Designing a minibinder against a retroviral aspartyl protease from a Chloroflexota bacterium

The site on this Chloroflexota retroviral aspartyl protease posed a problem of mixed chemistry. Arginines lined an exposed strand, acidic side chains lay nearby, and small polar residues separated the hydrophobic patches. A binder had to cover this surface while replacing the hydrogen bonds it took from water. All structures and binding effects described here were computational predictions, not measurements.

Target sequence: MGTFYADIGVGHPLGGDFLPVSALVDTGSTHSVMPESLLASLSLTPLQRRTYRIADGSFIQRDIAEARFRINEEERTCTVIFGSEGQYLLGATTLEDFDLMVDPTQPNPSLVFIDEFHI

Starting binder sequence: QRRRRSRRERRELLRRQLEQHLYRTRRLIYSFQGEPPPPPAPPGFLDPVDGDDDPDTPATRAFAARQLARYRARAAVLRRALAAL

Structure prediction before any mutation:
């Protein structure tokens, strides 16, 4: 699957303006990842600290919380990881919250609703 | 003229993607309940484990409860999608 980006909004779960971001679509990441500084600018604070196993078998710890995501005309509150500066990932669980999947049947990847495949 | 994957190949790609999503969702349910995990996942990126240093506050408990409810509902949707294939 090729690399592609989605233009999304990120905001506070209780409301307010969305910050526009271009995020790499990465279904290998369980949750979306945004820079800690961006999330702090939205007044988000960590709710949990989670341990993740990464591909080389080692463990990392990351803080997580919820953020309001906007994709197209839809808004959902989704889990977000406080990440390194420059990390803008749209992860698998955020796509699933929006009922979106990566369309694997085309040369250029795109986002489609799960219903468009079968349901 | 062979311009695209067969219908059978497309369905199989979708099935694999849905199965991966369902497995990940079951791992997340486990991670918020502390129950024994399902069988080992295929190699993957950012495989979640238990939260082990969470403060015990109303906010963290509410968050965990929302995640559990979300992932149980998602698992039901994914199971229906797989059965429809």
């Amino acid at each position: 699957m090729g690399t592609f980006y989605a233009d999304i909004g990120v905001g506070h779960p209780l409301g307010g303006d969305f910050l526009p971001v271009s995020a790499l679509v990465d279904t290998g990441s369980t949750h979306s990842v945004m820079p800690e500084s961006l999330l702090a600018s939205l007044s988000l604070t960590p709710l949990q600290r989670r341990t993740y196993r990464i591909a080389d078998g080692s463990f990392i710890q990351r803080d997580i919380a919820e953020a309001r995501f906007r994709i197209n005309e839809e808004e959902r509150t989704c889990t977000v990881i406080f990440g390194s500066e420059g990390q803008y990932l749209l992860g698998a669980t955020t796509l699933e919250d929006f009922d979106l999947m990566v369309d694997p049947t085309q040369p250029n990847p795109s986002l489609v609703f799960i219903d468009e495949f079968h349901i | 003229q062979r311009r695209r994957r067969s219908r059978r190949e497309r369905r199989e790609l979708l099935r694999r993607q849905l199965e991966q999503h369902l497995y990940r969702t079951r791992r997340l349910i486990y991670s918020f309940q502390g129950e024994p995990p399902p069988p080992p996942a295929p190699p993957g990126f950012l495989d979640p484990v238990d939260g082990d240093d969470d403060p015990d506050t109303p906010a963290t408990r509410a968050f965990a409860a929302r995640q559990l409810a979300r992932y149980r509902a998602r698992a039901a949707v994914l199971r229906r999608a797989l059965a429809a294939l």

The 85-residue binder met the target with two helices and the long loop between them. Each variant was made from, and compared with, the best design so far. Mutations always refer to the binder.

R70F replaced a second-helix arginine that formed salt bridges with target E66 and D97 and hydrogen-bonded to the backbone of target T77. The variant scored below the starting design. It could not be placed reliably on the target, probably because a phenyl ring offers neither charge nor hydrogen-bond donors to this acidic patch.

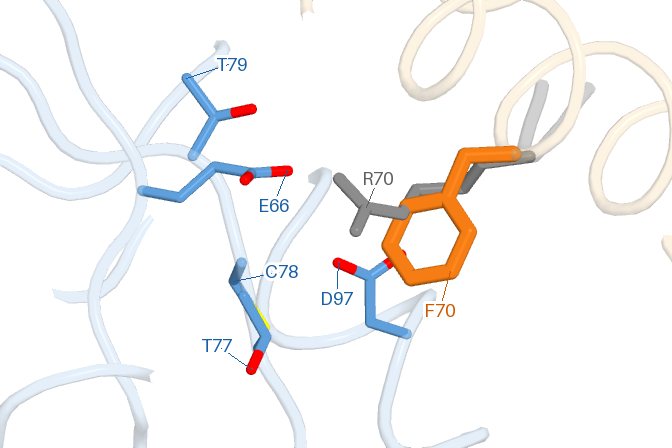
R70F near target E66, T77 and D97, with the old side chain gray, the new one orange and target residues blue. Throughout, dashed lines are the polar contacts of just the one model drawn; the text counts only contacts that most of the models share.

F45N/F63M removed a loop phenylalanine resting on target S29 and a second-helix phenylalanine lying against target L47, Q48, I64 and E66. The pair was predicted to be harmful. The binding mode became uncertain. Losing the broad ring at 63 was a plausible cause, but the mutations were not tested separately.

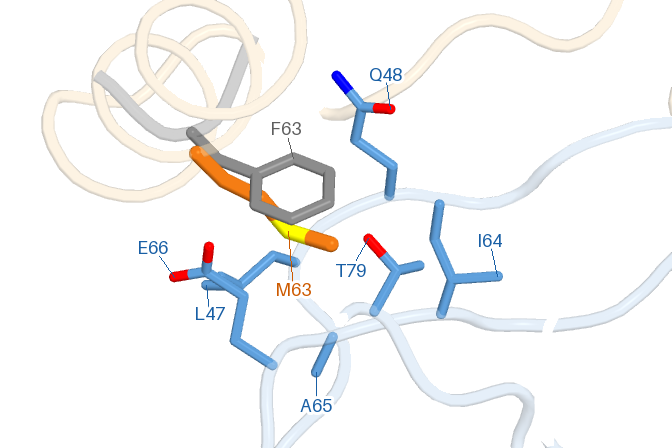
F63M near target L47, Q48, I64 and E66, with the variant laid onto the earlier design's pose.

In F45M/Q67R/A84K, the loop's contact with target S29 was altered again, along with second-helix Q67, which hydrogen-bonded to target E66 and T79, and A84, which had no regular partner. This combination also scored below the start. Without a dependable model of the complex, no single mutation could be blamed.

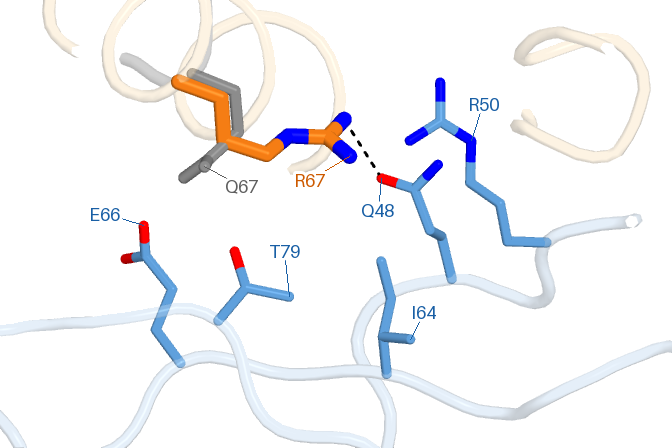
Q67R with target Q48, R50, I64, E66 and T79.

R5Y changed an arginine in the N-terminal loop that had no lasting contact with the target. It was predicted to be helpful and was carried forward. The tyrosine settled against target T105 and binder L13 reached target F117, although binder H21 lost its hydrogen bond to target E96. The ring probably covered the threonine better than a flexible, charged chain could.

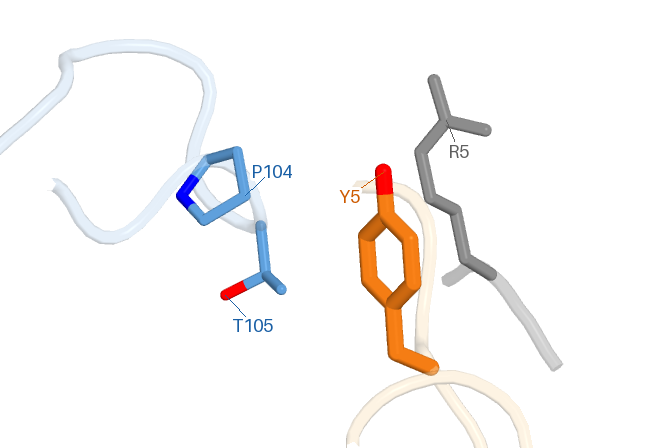
R5Y beside target P104 and T105.

F63Y/A64L added a hydroxyl to the ring that covered target L47, Q48 and I64 through E66, and enlarged a neighbor that grazed target Q48. The result scored below the best design so far. Y63 gained a hydrogen bond to target T79 and L64 only brushed target Q48 and R50, while binder D54 lost its hold on target Q48 and R49. The added bulk may have displaced the nearby loop.

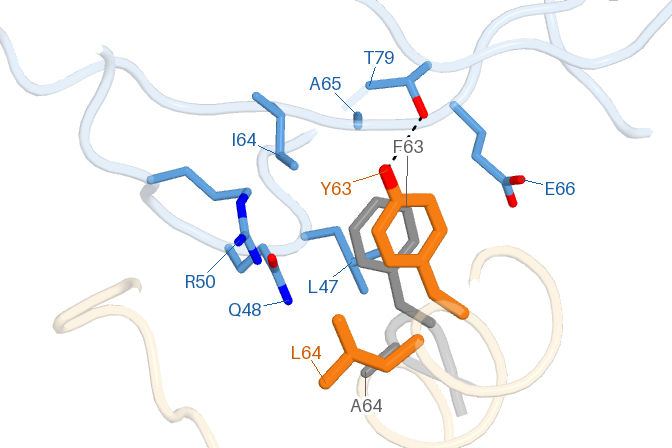
F63Y and A64L among target L47, Q48, R50, I64, E66 and T79.

L13I/S31I/L78Y involved first-helix L13, which lay on target P104 and F117, first-helix S31, which hydrogen-bonded to target R50, and second-helix L78, which had no consistent contact. Scoring above its parent, it became the best design so far. I13 kept the leucine's partners, I31 hardly reached target R50, and Y78 lay against target E96, to which binder H21 bonded again. Better coverage around that glutamate may have outweighed the lost serine bonds, though no mutation was isolated.

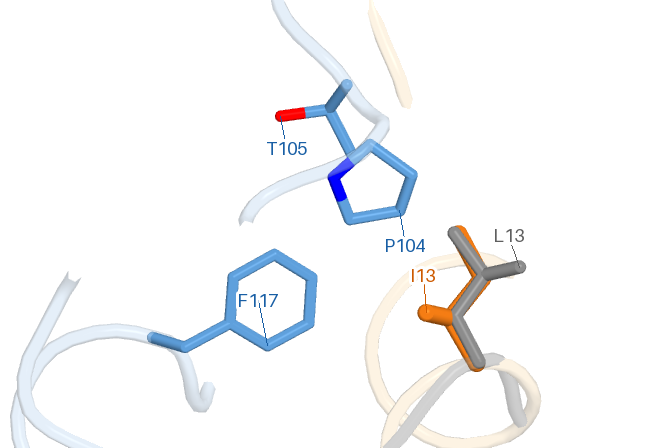
L13I with target P104, T105 and F117.

I31R/F32Q altered neighbors in the first helix, of which I31 skimmed target R50 and F32 pressed against it. The predicted harm was large. R31 brought positive charge close to that arginine, Q32 found no stable partner, and the binder shifted, losing contacts with target S29, T30 and F117. Repulsion and the missing ring probably both contributed.

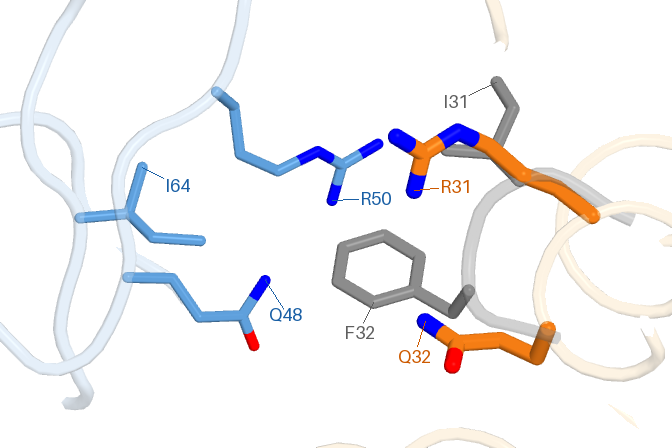
I31R and F32Q near target Q48, R50 and I64.

D47E/T60S lengthened a loop aspartate that hydrogen-bonded to target T30 and paired backbones with target R53, and trimmed a second-helix threonine that only grazed target L47. This variant scored above the best design so far and replaced it. E47 kept the backbone pairing and formed a salt bridge with target R53, while S60 hydrogen-bonded to target Q48. Either could have helped, although the salt bridge was not present in every model with E47.

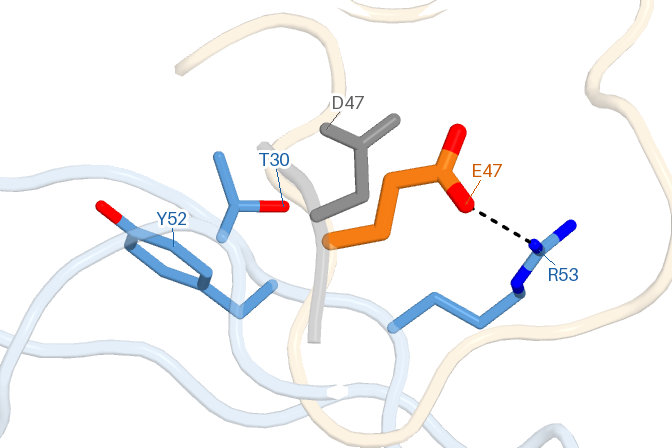
D47E with target T30, Y52 and R53.

Q17H/D52P/V77R changed first-helix Q17, in marginal contact with target M101, V102 and P104, together with loop D52 and second-helix V77, neither of which had a steady partner. The set was predicted to be helpful and was kept. H17 rested on target M101, P52 on target Q48 and R50, and R77 formed a salt bridge with target D99. These gains apparently offset contacts lost by binder R24, and the proline may also have stiffened the loop.

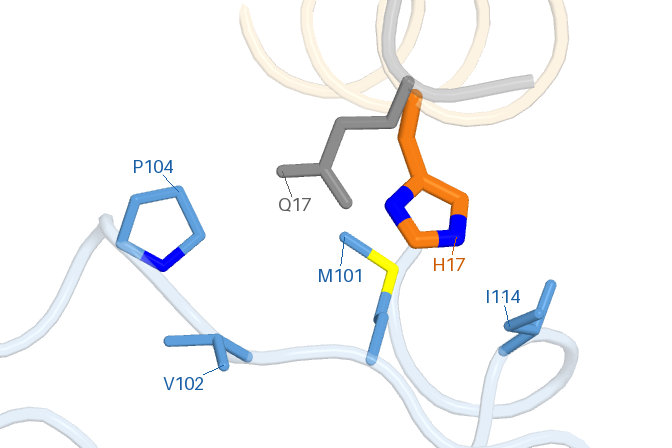
Q17H with target M101, V102, P104 and I114.

Y5R/P48D/R77M replaced the tyrosine on target T105, a loop proline nestled against target T30, H31 and Y52, and the arginine paired with target D99. It scored far below the best design so far. R5 still touched target T105 and D48 formed a salt bridge with target R50, but M77 scarcely met target D99 and several contacts with target H31 vanished. The new charge pair evidently could not repay the combined losses.

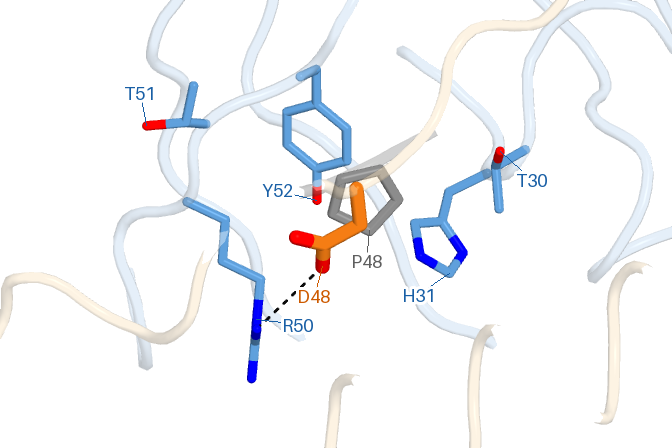
P48D with target T30, H31, R50, T51 and Y52.

With Y5K/I13M/I31K, the residues exchanged were those on target T105, on target P104 and F117, and at the fringe of target R50, respectively. The combination was predicted to be very harmful. K5 lost contact, M13 traded target P104 for T105, and K31 remained at the margin of target R50. Giving up the tyrosine and placing a cation near that arginine were both plausible causes.

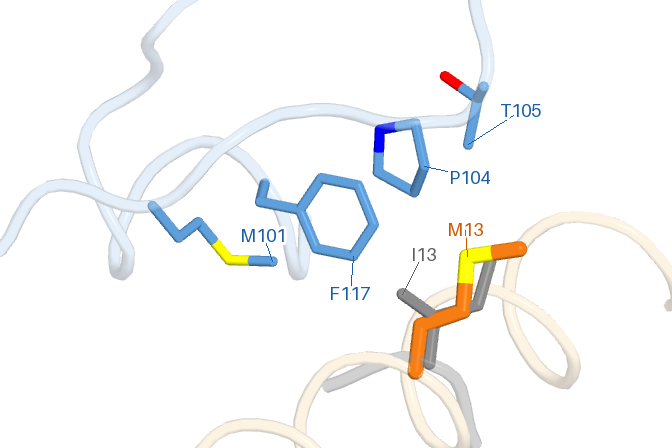
I13M with target M101, P104, T105 and F117.

Q33S/A41L/L46S changed first-helix Q33, which had no regular contact, loop A41, which brushed target R53, and loop L46, which lay on target S29, Y52 and I54. The prediction was essentially unchanged, and the variant was not kept. S33 and L41 had no steady partners. S46 lost the leucine's packing but preserved its backbone hydrogen bonds to target G28 and T30, suggesting that the main chain mattered most here.

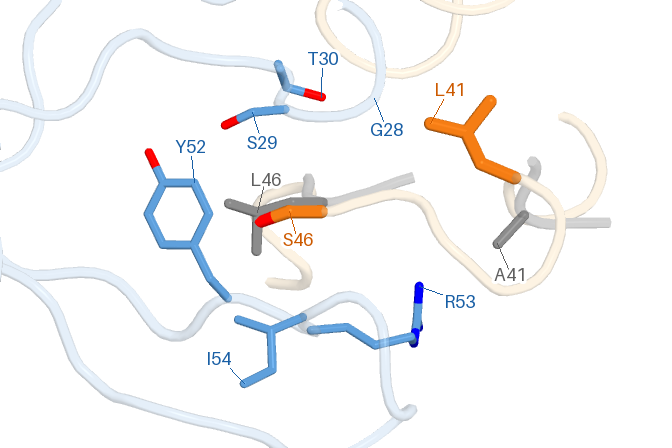
L46S and A41L near target G28, S29, T30, Y52, R53 and I54.

R10Q/F45S replaced a first-helix arginine that hydrogen-bonded to target T105 and the backbone of target F117, and the loop ring spanning target G28 through T30. The pair was predicted to be harmless but no improvement, so the best design so far stood. Q10 still leaned on target F117, and S45 touched only target G28. Neither original side chain seemed essential in this background.

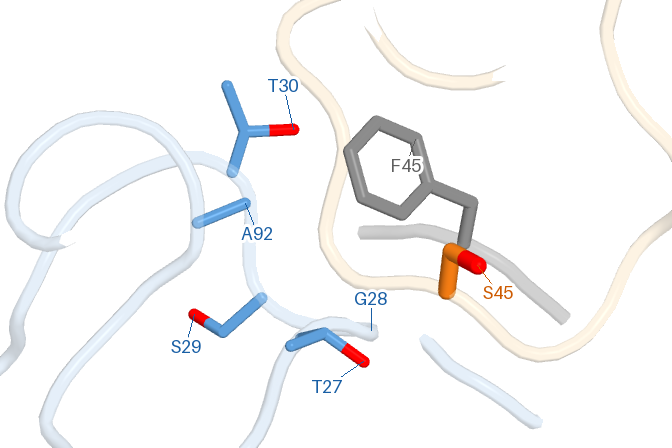
F45S with target T27, G28, S29, T30 and A92.

D50Q/S60P/A64D affected loop D50, whose backbone hydrogen-bonded to target R50, and second-helix S60 and A64, which respectively bonded to and grazed target Q48. The variant fell far below the best design so far. Q50 and D64 had no lasting contacts, P60 touched target Q48 without bonding, and binder P52 slipped off that glutamine. Proline lacks both a hydroxyl and a backbone NH, which might explain part of the loss.

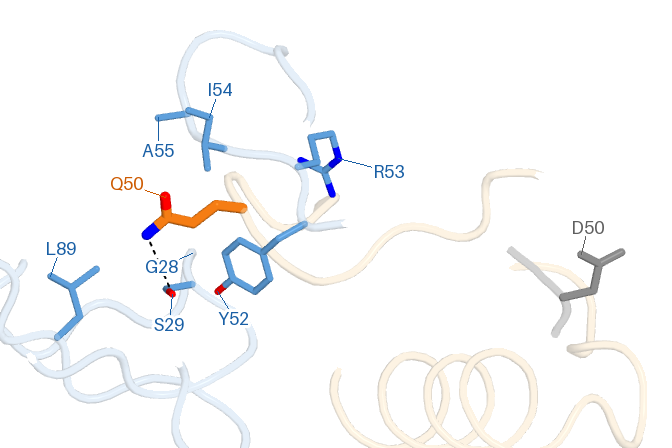
D50Q with target G28, S29, Y52, R53, I54, A55 and L89, the old binder laid onto the new pose.

D54L replaced a loop aspartate that lay against target Q48 and R49 and hydrogen-bonded to the latter's backbone. It scored about level with the best design so far and was not adopted. Leucine kept the packing without the bond, so nonpolar surface was apparently a fair exchange.

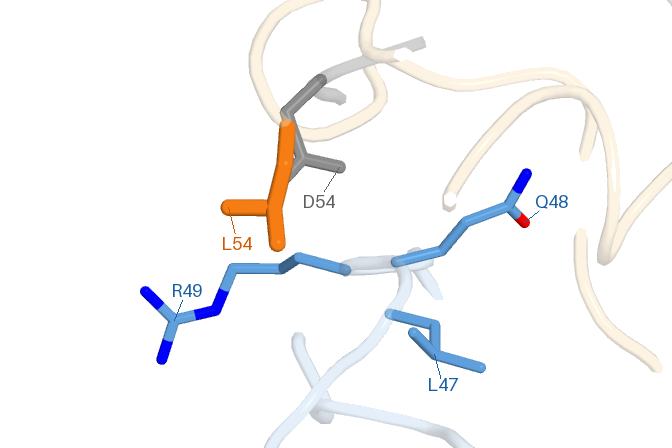
D54L with target L47, Q48 and R49.

R61A shortened a second-helix arginine with no consistent target contact. The mutation was predicted to be harmful. Alanine had no partner either, and the small changes elsewhere did not explain the result. The arginine may have supported the binder's own structure.

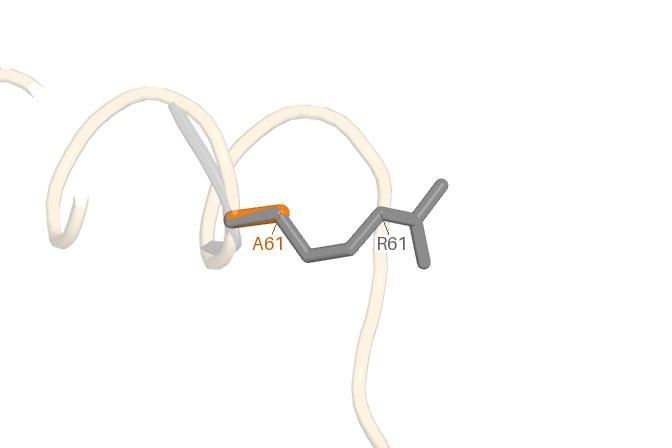
R61A, with no target residue close enough to be drawn.

H21A/F45I/E47L removed the first-helix histidine bonded to target E96, the loop ring over target G28 through T30, and the glutamate whose backbone paired with target R53. This variant scored far below the best design so far. No trustworthy arrangement emerged. Since serine had been tolerated at 45, the lost polar side chains were reasonable suspects, though a branched isoleucine might also have strained the loop.

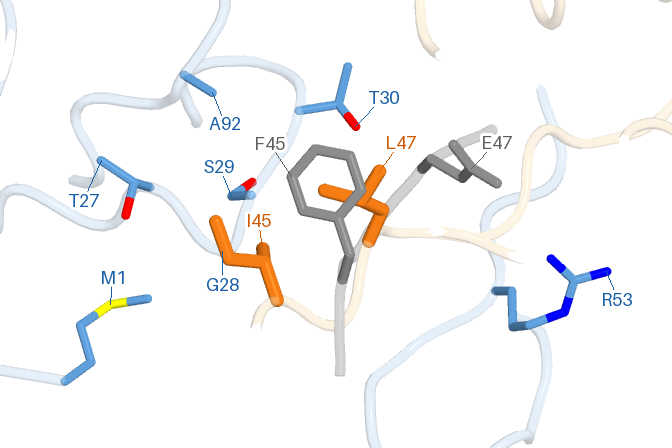
F45I and E47L near target G28, S29, T30 and R53, with the variant laid onto the earlier design's pose.

The best design overall was the one completed by Q17H/D52P/V77R, which also carried R5Y, L13I/S31I/L78Y and D47E/T60S. It scored far above the start, and its interface was predicted with confidence.

Final binder sequence: QRRRYSRRERREILRRHLEQHLYRTRRLIYIFQGEPPPPPAPPGFLEPVDGPDDPDTPASRAFAARQLARYRARAARYRRALAAL

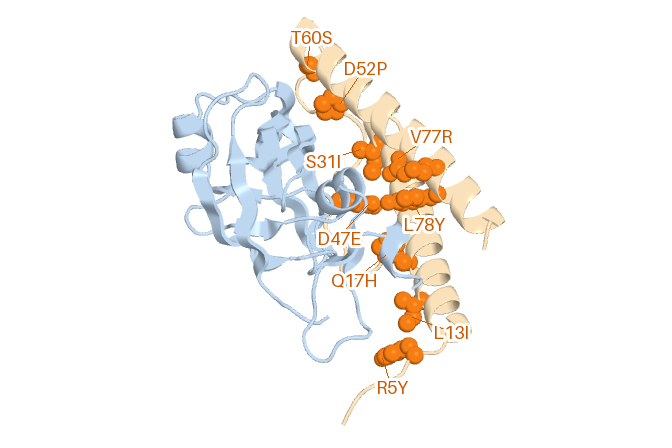
The final complex, with the target pale blue, the binder pale orange and side chains that differ from the start as orange spheres.

The predictions favored a binder that matched each part of the site separately. Near the N-terminus, that meant tyrosine at 5 on target T105, aliphatic residues at 13 and 14 on target F117, and histidines at 17 and 21 facing target M101 and E96. The loop from 46 to 53 supplied backbone hydrogen bonds, with prolines packing at 48 and 52 and some side-chain freedom at 46 and 54. Phenylalanine at 32 covered target R50, and phenylalanine at 63 covered the patch around target L47 and I64. The second helix paired serine at 60 with target Q48, glutamine at 67 with target T79, and arginines at 66, 70, 74 and 77 with target E66, E96, D97 and D99.

The models argued against trading R70 for a hydrophobic ring, trimming R61, putting positive charge at 31, placing proline at 60, or changing 63 and 64 to bulkier residues. Of the mutations and residues behind this advice, only those at 5, 54, 61 and 70 were tested alone, so the other preferences remained tentative.